The target is a bacterial cytoplasmic protein.

Target sequence: MKQKLLFLVFTDDACRQNHAFMYALECHALGHKVRLILEGPATACLNRLAEGGNFSQLFKRAKDSGLLEGACKTASGGCSTNEKDRDVAKIAGKEGLRLISDLDGHAGIGRFVESGYQIMIF

Starting nanobody, numbered sequentially along the chain: QVQLQESGGGLVQPGGSLRLSCAASGFTSSIKVMRWYRQAPGEEREFVAFIRLIDGDTNYADSVKGRFTISRDNGKNTLYLQMNSLKPEDTAVYFCVADRILEPLSWGQGTQVTVSS

The two are predicted to dock like this:
Amino acid sequence: MKQKLLFLVFTDDACRQNHAFMYALECHALGHKVRLILEGPATACLNRLAEGGNFSQLFKRAKDSGLLEGACKTASGGCSTNEKDRDVAKIAGKEGLRLISDLDGHAGIGRFVESGYQIMIF
Amino acid sequence: QVQLQESGGGLVQPGGSLRLSCAASGFTSSIKVMRWYRQAPGEEREFVAFIRLIDGDTNYADSVKGRFTISRDNGKNTLYLQMNSLKPEDTAVYFCVADRILEPLSWGQGTQVTVSS
């Protein structure tokens, strides 16, 4: 049965971040409609892309599968005037990752709830 | 292991069409998603299209949407890419890719597509 799943990732733990992406990719492979949003401390996972390792491969697969809805703009430092606080937002821009701000600068989930998505929080 | 062999590349004029094929062999039952990527000289590999094998769902890069169609022949483990309305910017080596999720991607050797008058 095809489900709609939103993976909302808050954790700053690298292992849990990896698993969130792994589960999102697994569910996509099973035929589900999957979207993923990076929130809070999890937006810093974009700094790990430079390492070129397992996470960067998971990220690219998710991106090329259309799973990445975006990252919270406020959590990514996109609203900050401090240049160093904006490092994550700069990486998001380079990757074509949307910075979402539709909930007072944060990424809202209401449209997903109304569309029948089950919310998976990490 | 999965082995992938592309074919169907060649030289074509702008506005023309080509159909790429990719034959998959070996341990093919574990494949979940098949993809096409392309790489122009001096550039990184670019996503083109995927097809999800369990339900046939497809998606395309914006640059090819409406012009390219990905499909498969279930009986022969063959992936296709129908390329219509070709433009010079479509010139690239096209790679067939098998994705078994949580395993390294399996890549074909590529087939050259050249769009030039």
């Amino acid at each position: 049965m095809k489900q709609k799943l939103l993976f909302l990732v808050f954790t700053d733990d690298a292992c849990r971040q990896n698993h969130a992406f792994m589960y999102a990719l697994e569910c996509h492979a099973l035929g589900h409609k999957v979207r993923l949003i990076l929130e809070g401390p999890a937006t810093a996972c974009l700094n790990r892309l430079a390492e070129g390792g397992n996470f960067s491969q998971l990220f690219k697969r998710a991106k090329d599968s259309g799973l990445l809805e975006g990252a919270c703009k406020t959590a990514s430092g996109g609203c900050s005037t401090n240049e160093k606080d904006r490092d994550v937002a700069k990486i998001a821009g380079k990757e074509g990752l949307r910075l979402i701000s539709d909930l007072d600068g944060h990424a809202g989930i209401g449209r997903f709830v109304e569309s029948g998505y089950q919310i998976m929080i990490f | 292991q999965v082995q992938l062999q592309e074919s169907g590349g060649g030289l074509v004029q702008p506005g023309g069409s080509l159909r790429l094929s990719c034959a998959a062999s070996g341990f093919t039952s574990s494949i979940k998603v098949m993809r096409w990527y392309r790489q122009a000289p001096g550039e990184e590999r670019e996503f083109v299209a995927f097809i999800r094998l369990i339900d046939g769902d497809t998606n395309y890069a914006d640059s090819v949407k409406g012009r390219f169609t990905i499909s498969r022949d279930n009986g022969k483990n063959t992936l296709y890419l129908q390329m219509n309305s070709l433009k010079p910017e479509d010139t690239a080596v096209y790679f067939c890719v098998a994705d078994r999720i949580l395993e390294p991607l399996s890549w074909g050797q590529g087939t050259q597509v050249t769009v030039s008058s």

All structures and binding effects described here are computed predictions rather than measurements.

## Design 1: V33A, D99N and L105G

Three substitutions enter the starting binder together. Val33 in CDR1 grazes target His28, while in CDR3 Asp99 grazes target Arg61 and Leu105 packs against it. Predicted binding goes down sharply, and no reliable complex is obtained. Two hydrophobic side chains shrink and a negative charge disappears at once, so the cause cannot be assigned from this design.

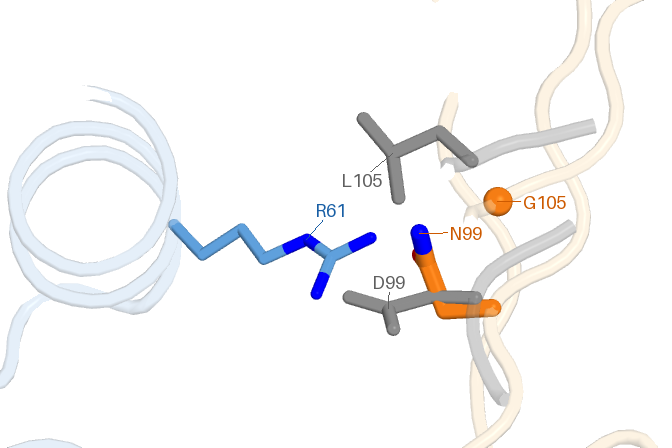
D99N and L105G near target Arg61, overlaid on the earlier pose, with old side chains gray, new ones orange and target residues blue. In every panel, a dashed line is a polar contact in that particular model; the text goes by what most predictions agree on, which may be fewer bonds.

## Design 2: I54S, D99N and L105P

This design pairs D99N with I54S in CDR2, where Ile54 rests on target Leu30, and L105P, which replaces the leucine lying against target Arg61. Checked in silico, the combination looks like a major downgrade from the start. Again the binder cannot be placed with confidence. Serine offers little hydrophobic surface and proline constrains the backbone, but the shared D99N is also a suspect.

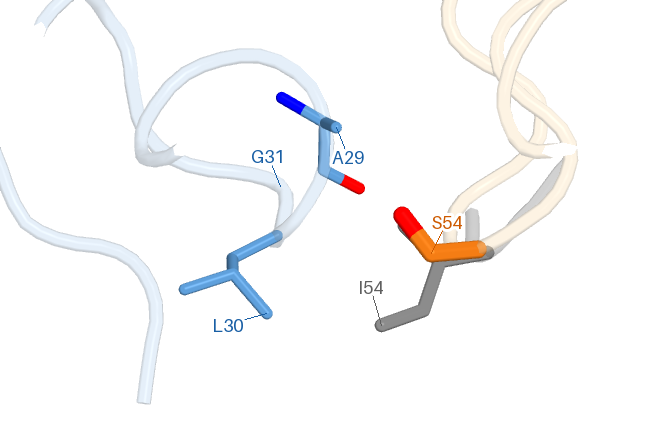
I54S overlaid on the earlier pose, beside target Ala29, Leu30 and Gly31.

## Design 3: D99N

Here the only residue replaced is binder Asp99, which makes marginal contact with target Arg61. Owing to D99N, the complex is predicted to weaken greatly, and no dependable pose emerges. Asparagine is similar in size but neutral, suggesting that the charge near Arg61 matters more than the light contact implies. This substitution could account for both earlier results, leaving its companions unjudged.

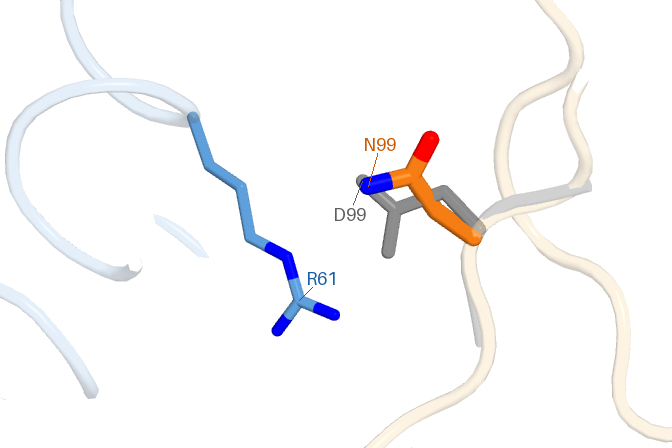
D99N overlaid on the earlier pose, next to target Arg61.

## Design 4: F50W

Phe50, in the binder's CDR2, packs against target His28 and Ser65. Under F50W, predicted affinity goes up, and this design becomes the running best. Tryptophan keeps both contacts and adds hydrogen bonds to the backbone of target Asp64 and Ser65, although binder Leu102 loses its packing on target Met22. A ring that can also hydrogen-bond probably suits this partly polar site better than phenylalanine does.

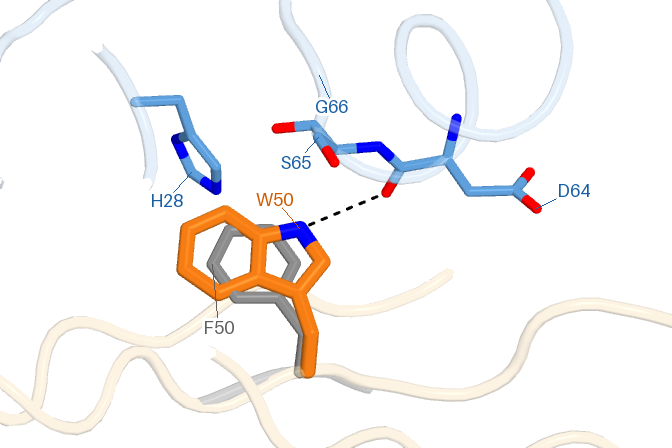
F50W among target His28, Asp64, Ser65 and Gly66.

## Design 5: D55N

Binder Asp55 lies in CDR2, just brushing target Lys2 and Gly31. Computed binding strength for the D55N variant seems far lower than for the running best. Asn55 brushes only Gly31, and binder Trp50 loses its hydrogen bond to the target's Ser65 backbone. The likely cost is the lost attraction to Lys2, especially as the binder's own positive Arg52 sits close to that lysine.

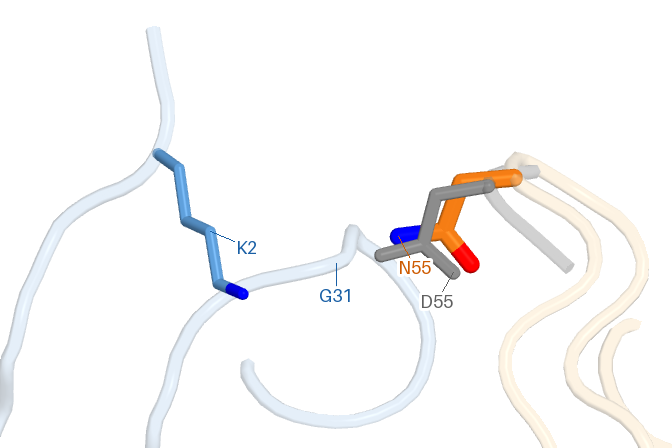
D55N with target Lys2 and Gly31.

## Design 6: K32D

K32D reverses the charge of a CDR1 lysine that packs on target Ala29. Predicted binding goes down relative to the running best. Asp32 still packs on Ala29, so the contacts do not explain the decline. A short carboxylate may be a poorer neighbour for alanine than lysine's long aliphatic stem.

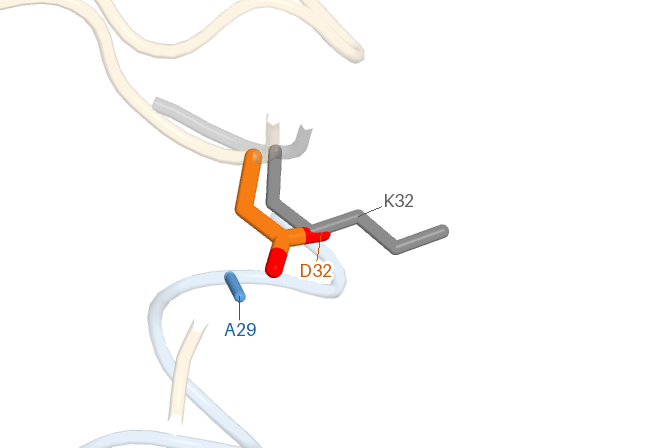
K32D against target Ala29.

## Design 7: I54E

Binder Ile54 makes a hydrophobic contact with target Leu30. Evaluated in silico, I54E looks like a severe downgrade from the running best, with no credible bound arrangement. Glutamate presumably pays to shed water beside the leucine and finds no compensating charge there.

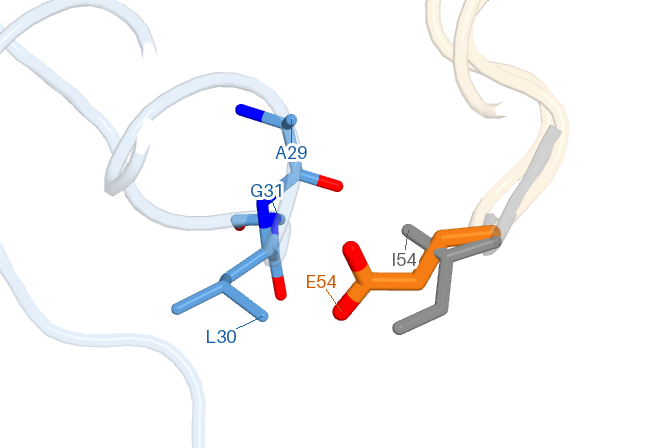
I54E overlaid on the earlier pose, near target Ala29, Leu30 and Gly31.

## Design 8: N59Y

Asn59 in the binder's CDR2 only skims target Ser65 and Gly66. Owing to N59Y, the modelled complex strengthens, and the substitution joins F50W in the running best. Tyr59 packs on both residues, and binder Arg52 regains a hydrogen bond to the target's Gly31 backbone. These small target residues probably leave room for a broad ring to cover surface that asparagine hardly reaches.

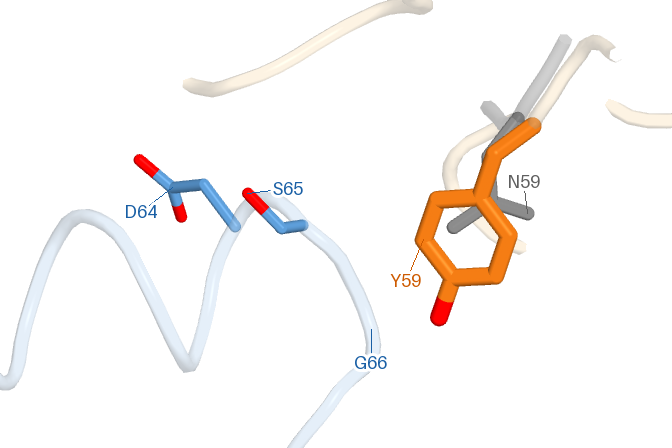
N59Y beside target Asp64, Ser65 and Gly66.

## Design 9: V33L, I101L and L105Y

Binder Val33 grazes target His28, Ile101 packs on target Leu25 and Ala29 and makes a backbone hydrogen bond to target Arg61, and Leu105 packs on that arginine. Under V33L, I101L and L105Y, predicted affinity goes up, and all three are carried into the running best.

Leu33 now packs on His28 and Ala29. Leu101 packs on Leu25 and target Glu26, giving up the Ala29 contact and the hydrogen bond, while Tyr105 stays against Arg61. Longer reach at 33 and an aromatic face beside arginine are both plausible benefits, but none of the three can be credited individually.

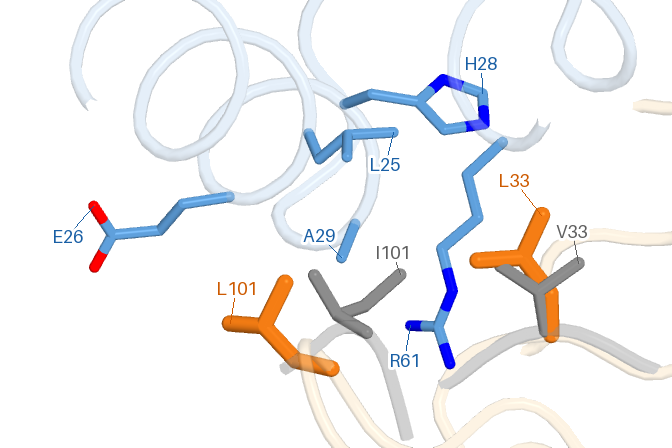
I101L and V33L with target Leu25, Glu26, His28, Ala29 and Arg61.

## Design 10: W50H

Binder Trp50 packs on target His28 and Ser65 and hydrogen-bonds to the backbone of target Asp64 and Ser65. Predicted binding strength for the W50H variant seems level with the running best, so tryptophan stays.

His50 hydrogen-bonds to His28 and still packs on Ser65. Binder Arg35 and Tyr59 gain contacts with Asp64, and binder Tyr37 with target Lys60, while binder Lys32 loses target Ala29 and binder Arg52 loses its bond to target Gly31. These changes apparently cancel, and either hydrogen-bonding ring seems to serve.

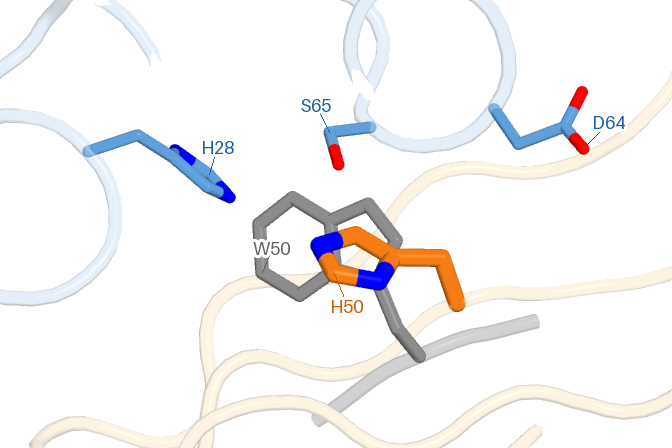
W50H with target His28, Asp64 and Ser65.

## Design 11: D55L

In the running best, binder Asp55 now forms a salt bridge with target Lys2. With D55L, predicted binding goes down steeply, and the binder finds no trustworthy position. Leucine can neither pair with the lysine nor hydrogen-bond through its side chain. Since polar asparagine also fares badly, the negative charge appears to be what counts.

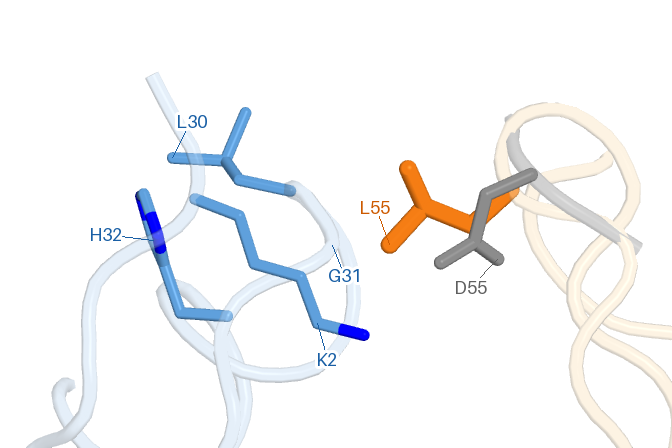
D55L overlaid on the earlier pose, near target Lys2, Leu30, Gly31 and His32.

## Design 12: L102F

Leu102, in the binder's CDR3, is again packed on target Met22 in the running best. Checked in silico, L102F looks like an even trade, and leucine is retained. Phe102 extends across target Met22, Leu25 and Leu58. This hydrophobic patch seems to accept either side chain, and the contacts do not reveal why wider coverage brings no gain.

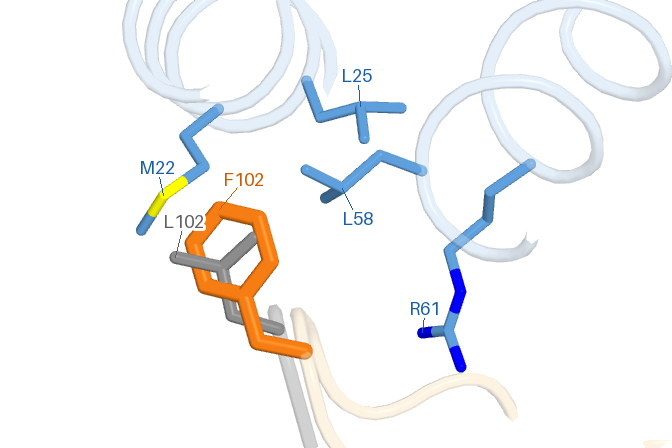
L102F with target Met22, Leu25, Leu58 and Arg61.

## Design 13: L33P

Binder Leu33 sits against target His28 and Ala29. Owing to L33P, the complex is expected to be much weaker than the running best. Pro33 only grazes the two residues, and binder Arg52 loses its hydrogen bond to target Gly31, although the backbone of binder Leu101 gains one to target Arg61. Proline lacks leucine's reach and has no backbone NH, so it may disturb CDR1 as well as loosen the packing.

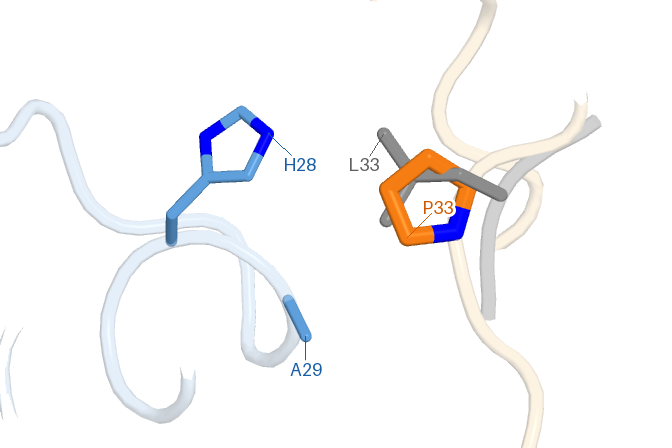
L33P facing target His28 and Ala29.

## Design 14: I54V, D55N and L101F

In the binder, Ile54 packs on target Leu30, Asp55 pairs with target Lys2, and Leu101 packs on target Leu25 and Glu26. Under I54V, D55N and L101F, predicted affinity falls far below that of the running best.

Val54 only skims target Ala29, Leu30 and Gly31, whereas Phe101 keeps the leucine's contacts and adds Ala29. Asn55 loses the salt bridge, and binder Asp57 pairs with Lys2 instead. D55N is the leading suspect given design 5, though the three effects are not separated here.

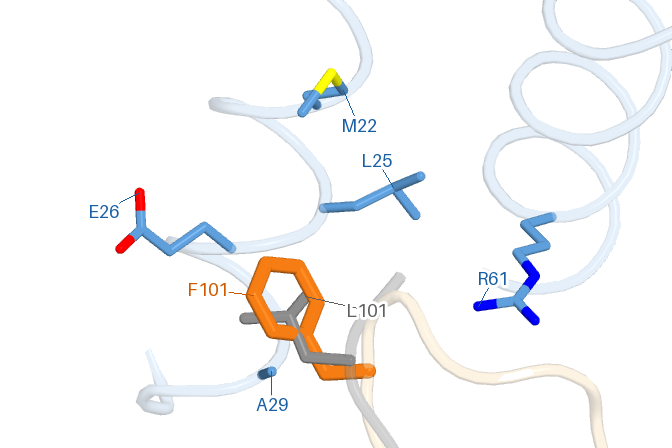
L101F with target Met22, Leu25, Glu26, Ala29 and Arg61.

## Design 15: Y105E

Binder Tyr105 lies against target Arg61. Modelled binding strength for the Y105E variant seems far lower than for the running best. The pose shifts, and Glu105 forms no salt bridge with Arg61, merely brushing target Lys60. Binder Lys32 and Leu33 come off target Ala29, and binder Arg35 loses its hydrogen bond to target Ser65. Position 105 probably needs to supply packing surface, with the nearby binder Asp99 already providing a countercharge.

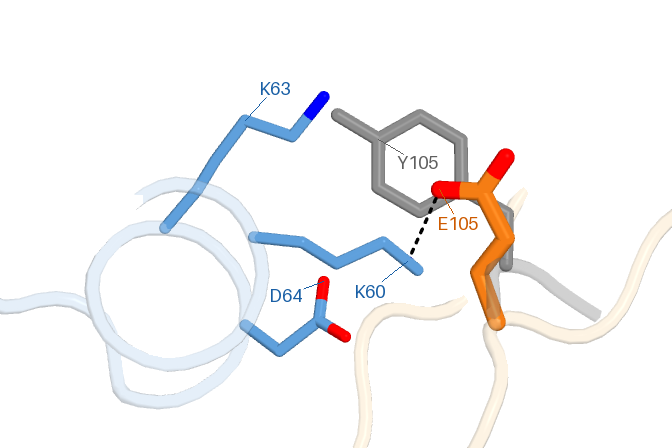
Y105E near target Lys60, Lys63 and Asp64, with the old binder overlaid on the new pose.

## Design 16: R52N

Arg52, in the binder's CDR2, packs on target His28 and Gly31 and hydrogen-bonds to the backbone of both and of target His32, with a further bond to His28. It also sits near the like charge of target Lys2. With R52N, predicted binding goes down relative to the running best.

Asn52 keeps only the Gly31 backbone bond. Binder Asp55 and Asp57 gain contacts with Lys2, binder Lys32 moves from target Ala29 to Leu30, binder Leu33 loses Ala29, and binder Trp50 loses its bond to target Asp64. Arginine's hydrogen-bond network is apparently worth more than relief from the charge repulsion.

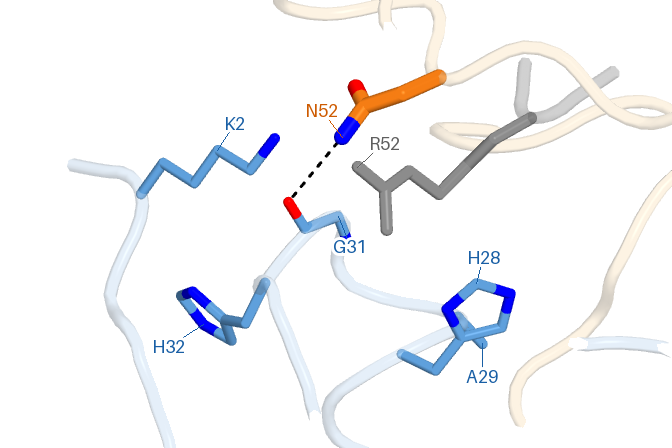
R52N with target Lys2, His28, Ala29, Gly31 and His32.

## Final design

The best overall is design 9, which carries V33L, F50W, N59Y, I101L and L105Y. It has a confidently modelled interface and is predicted to bind far better than the starting nanobody.

Final sequence: QVQLQESGGGLVQPGGSLRLSCAASGFTSSIKLMRWYRQAPGEEREFVAWIRLIDGDTYYADSVKGRFTISRDNGKNTLYLQMNSLKPEDTAVYFCVADRLLEPYSWGQGTQVTVSS

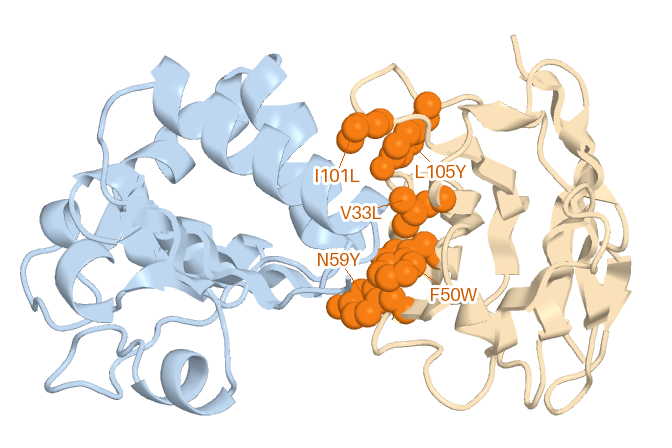
The whole final complex, with the target pale blue, the binder pale orange and side chains that differ from the start as orange spheres.

The predictions favor acidic residues at binder positions 55 and 99, which in the final model form salt bridges with target Lys2 and Arg61. They favor arginine at 52 to hydrogen-bond to the backbone where the target's His28 helix gives way to a loop. Around target Ser65 they favor rings: tryptophan or histidine at 50 and tyrosine at 59. Binder Arg35, Tyr37 and Phe47 also engage target Asp64 and Ser65, and the backbone of binder Glu103 bonds to Arg61, but these positions are untested.

Along the target helix from Met22 to Leu30, the favored surface is largely hydrophobic, with leucine at binder positions 33 and 101, isoleucine at 54, and leucine or phenylalanine at 102. Tyrosine at 105 covers Arg61, although it is supported only in combination with the leucines at 33 and 101. The predictions argue against neutralizing Asp55 or Asp99, shortening Arg52, placing proline at 33, or introducing an acid at 32, 54 or 105, even where a positive target residue lies close by.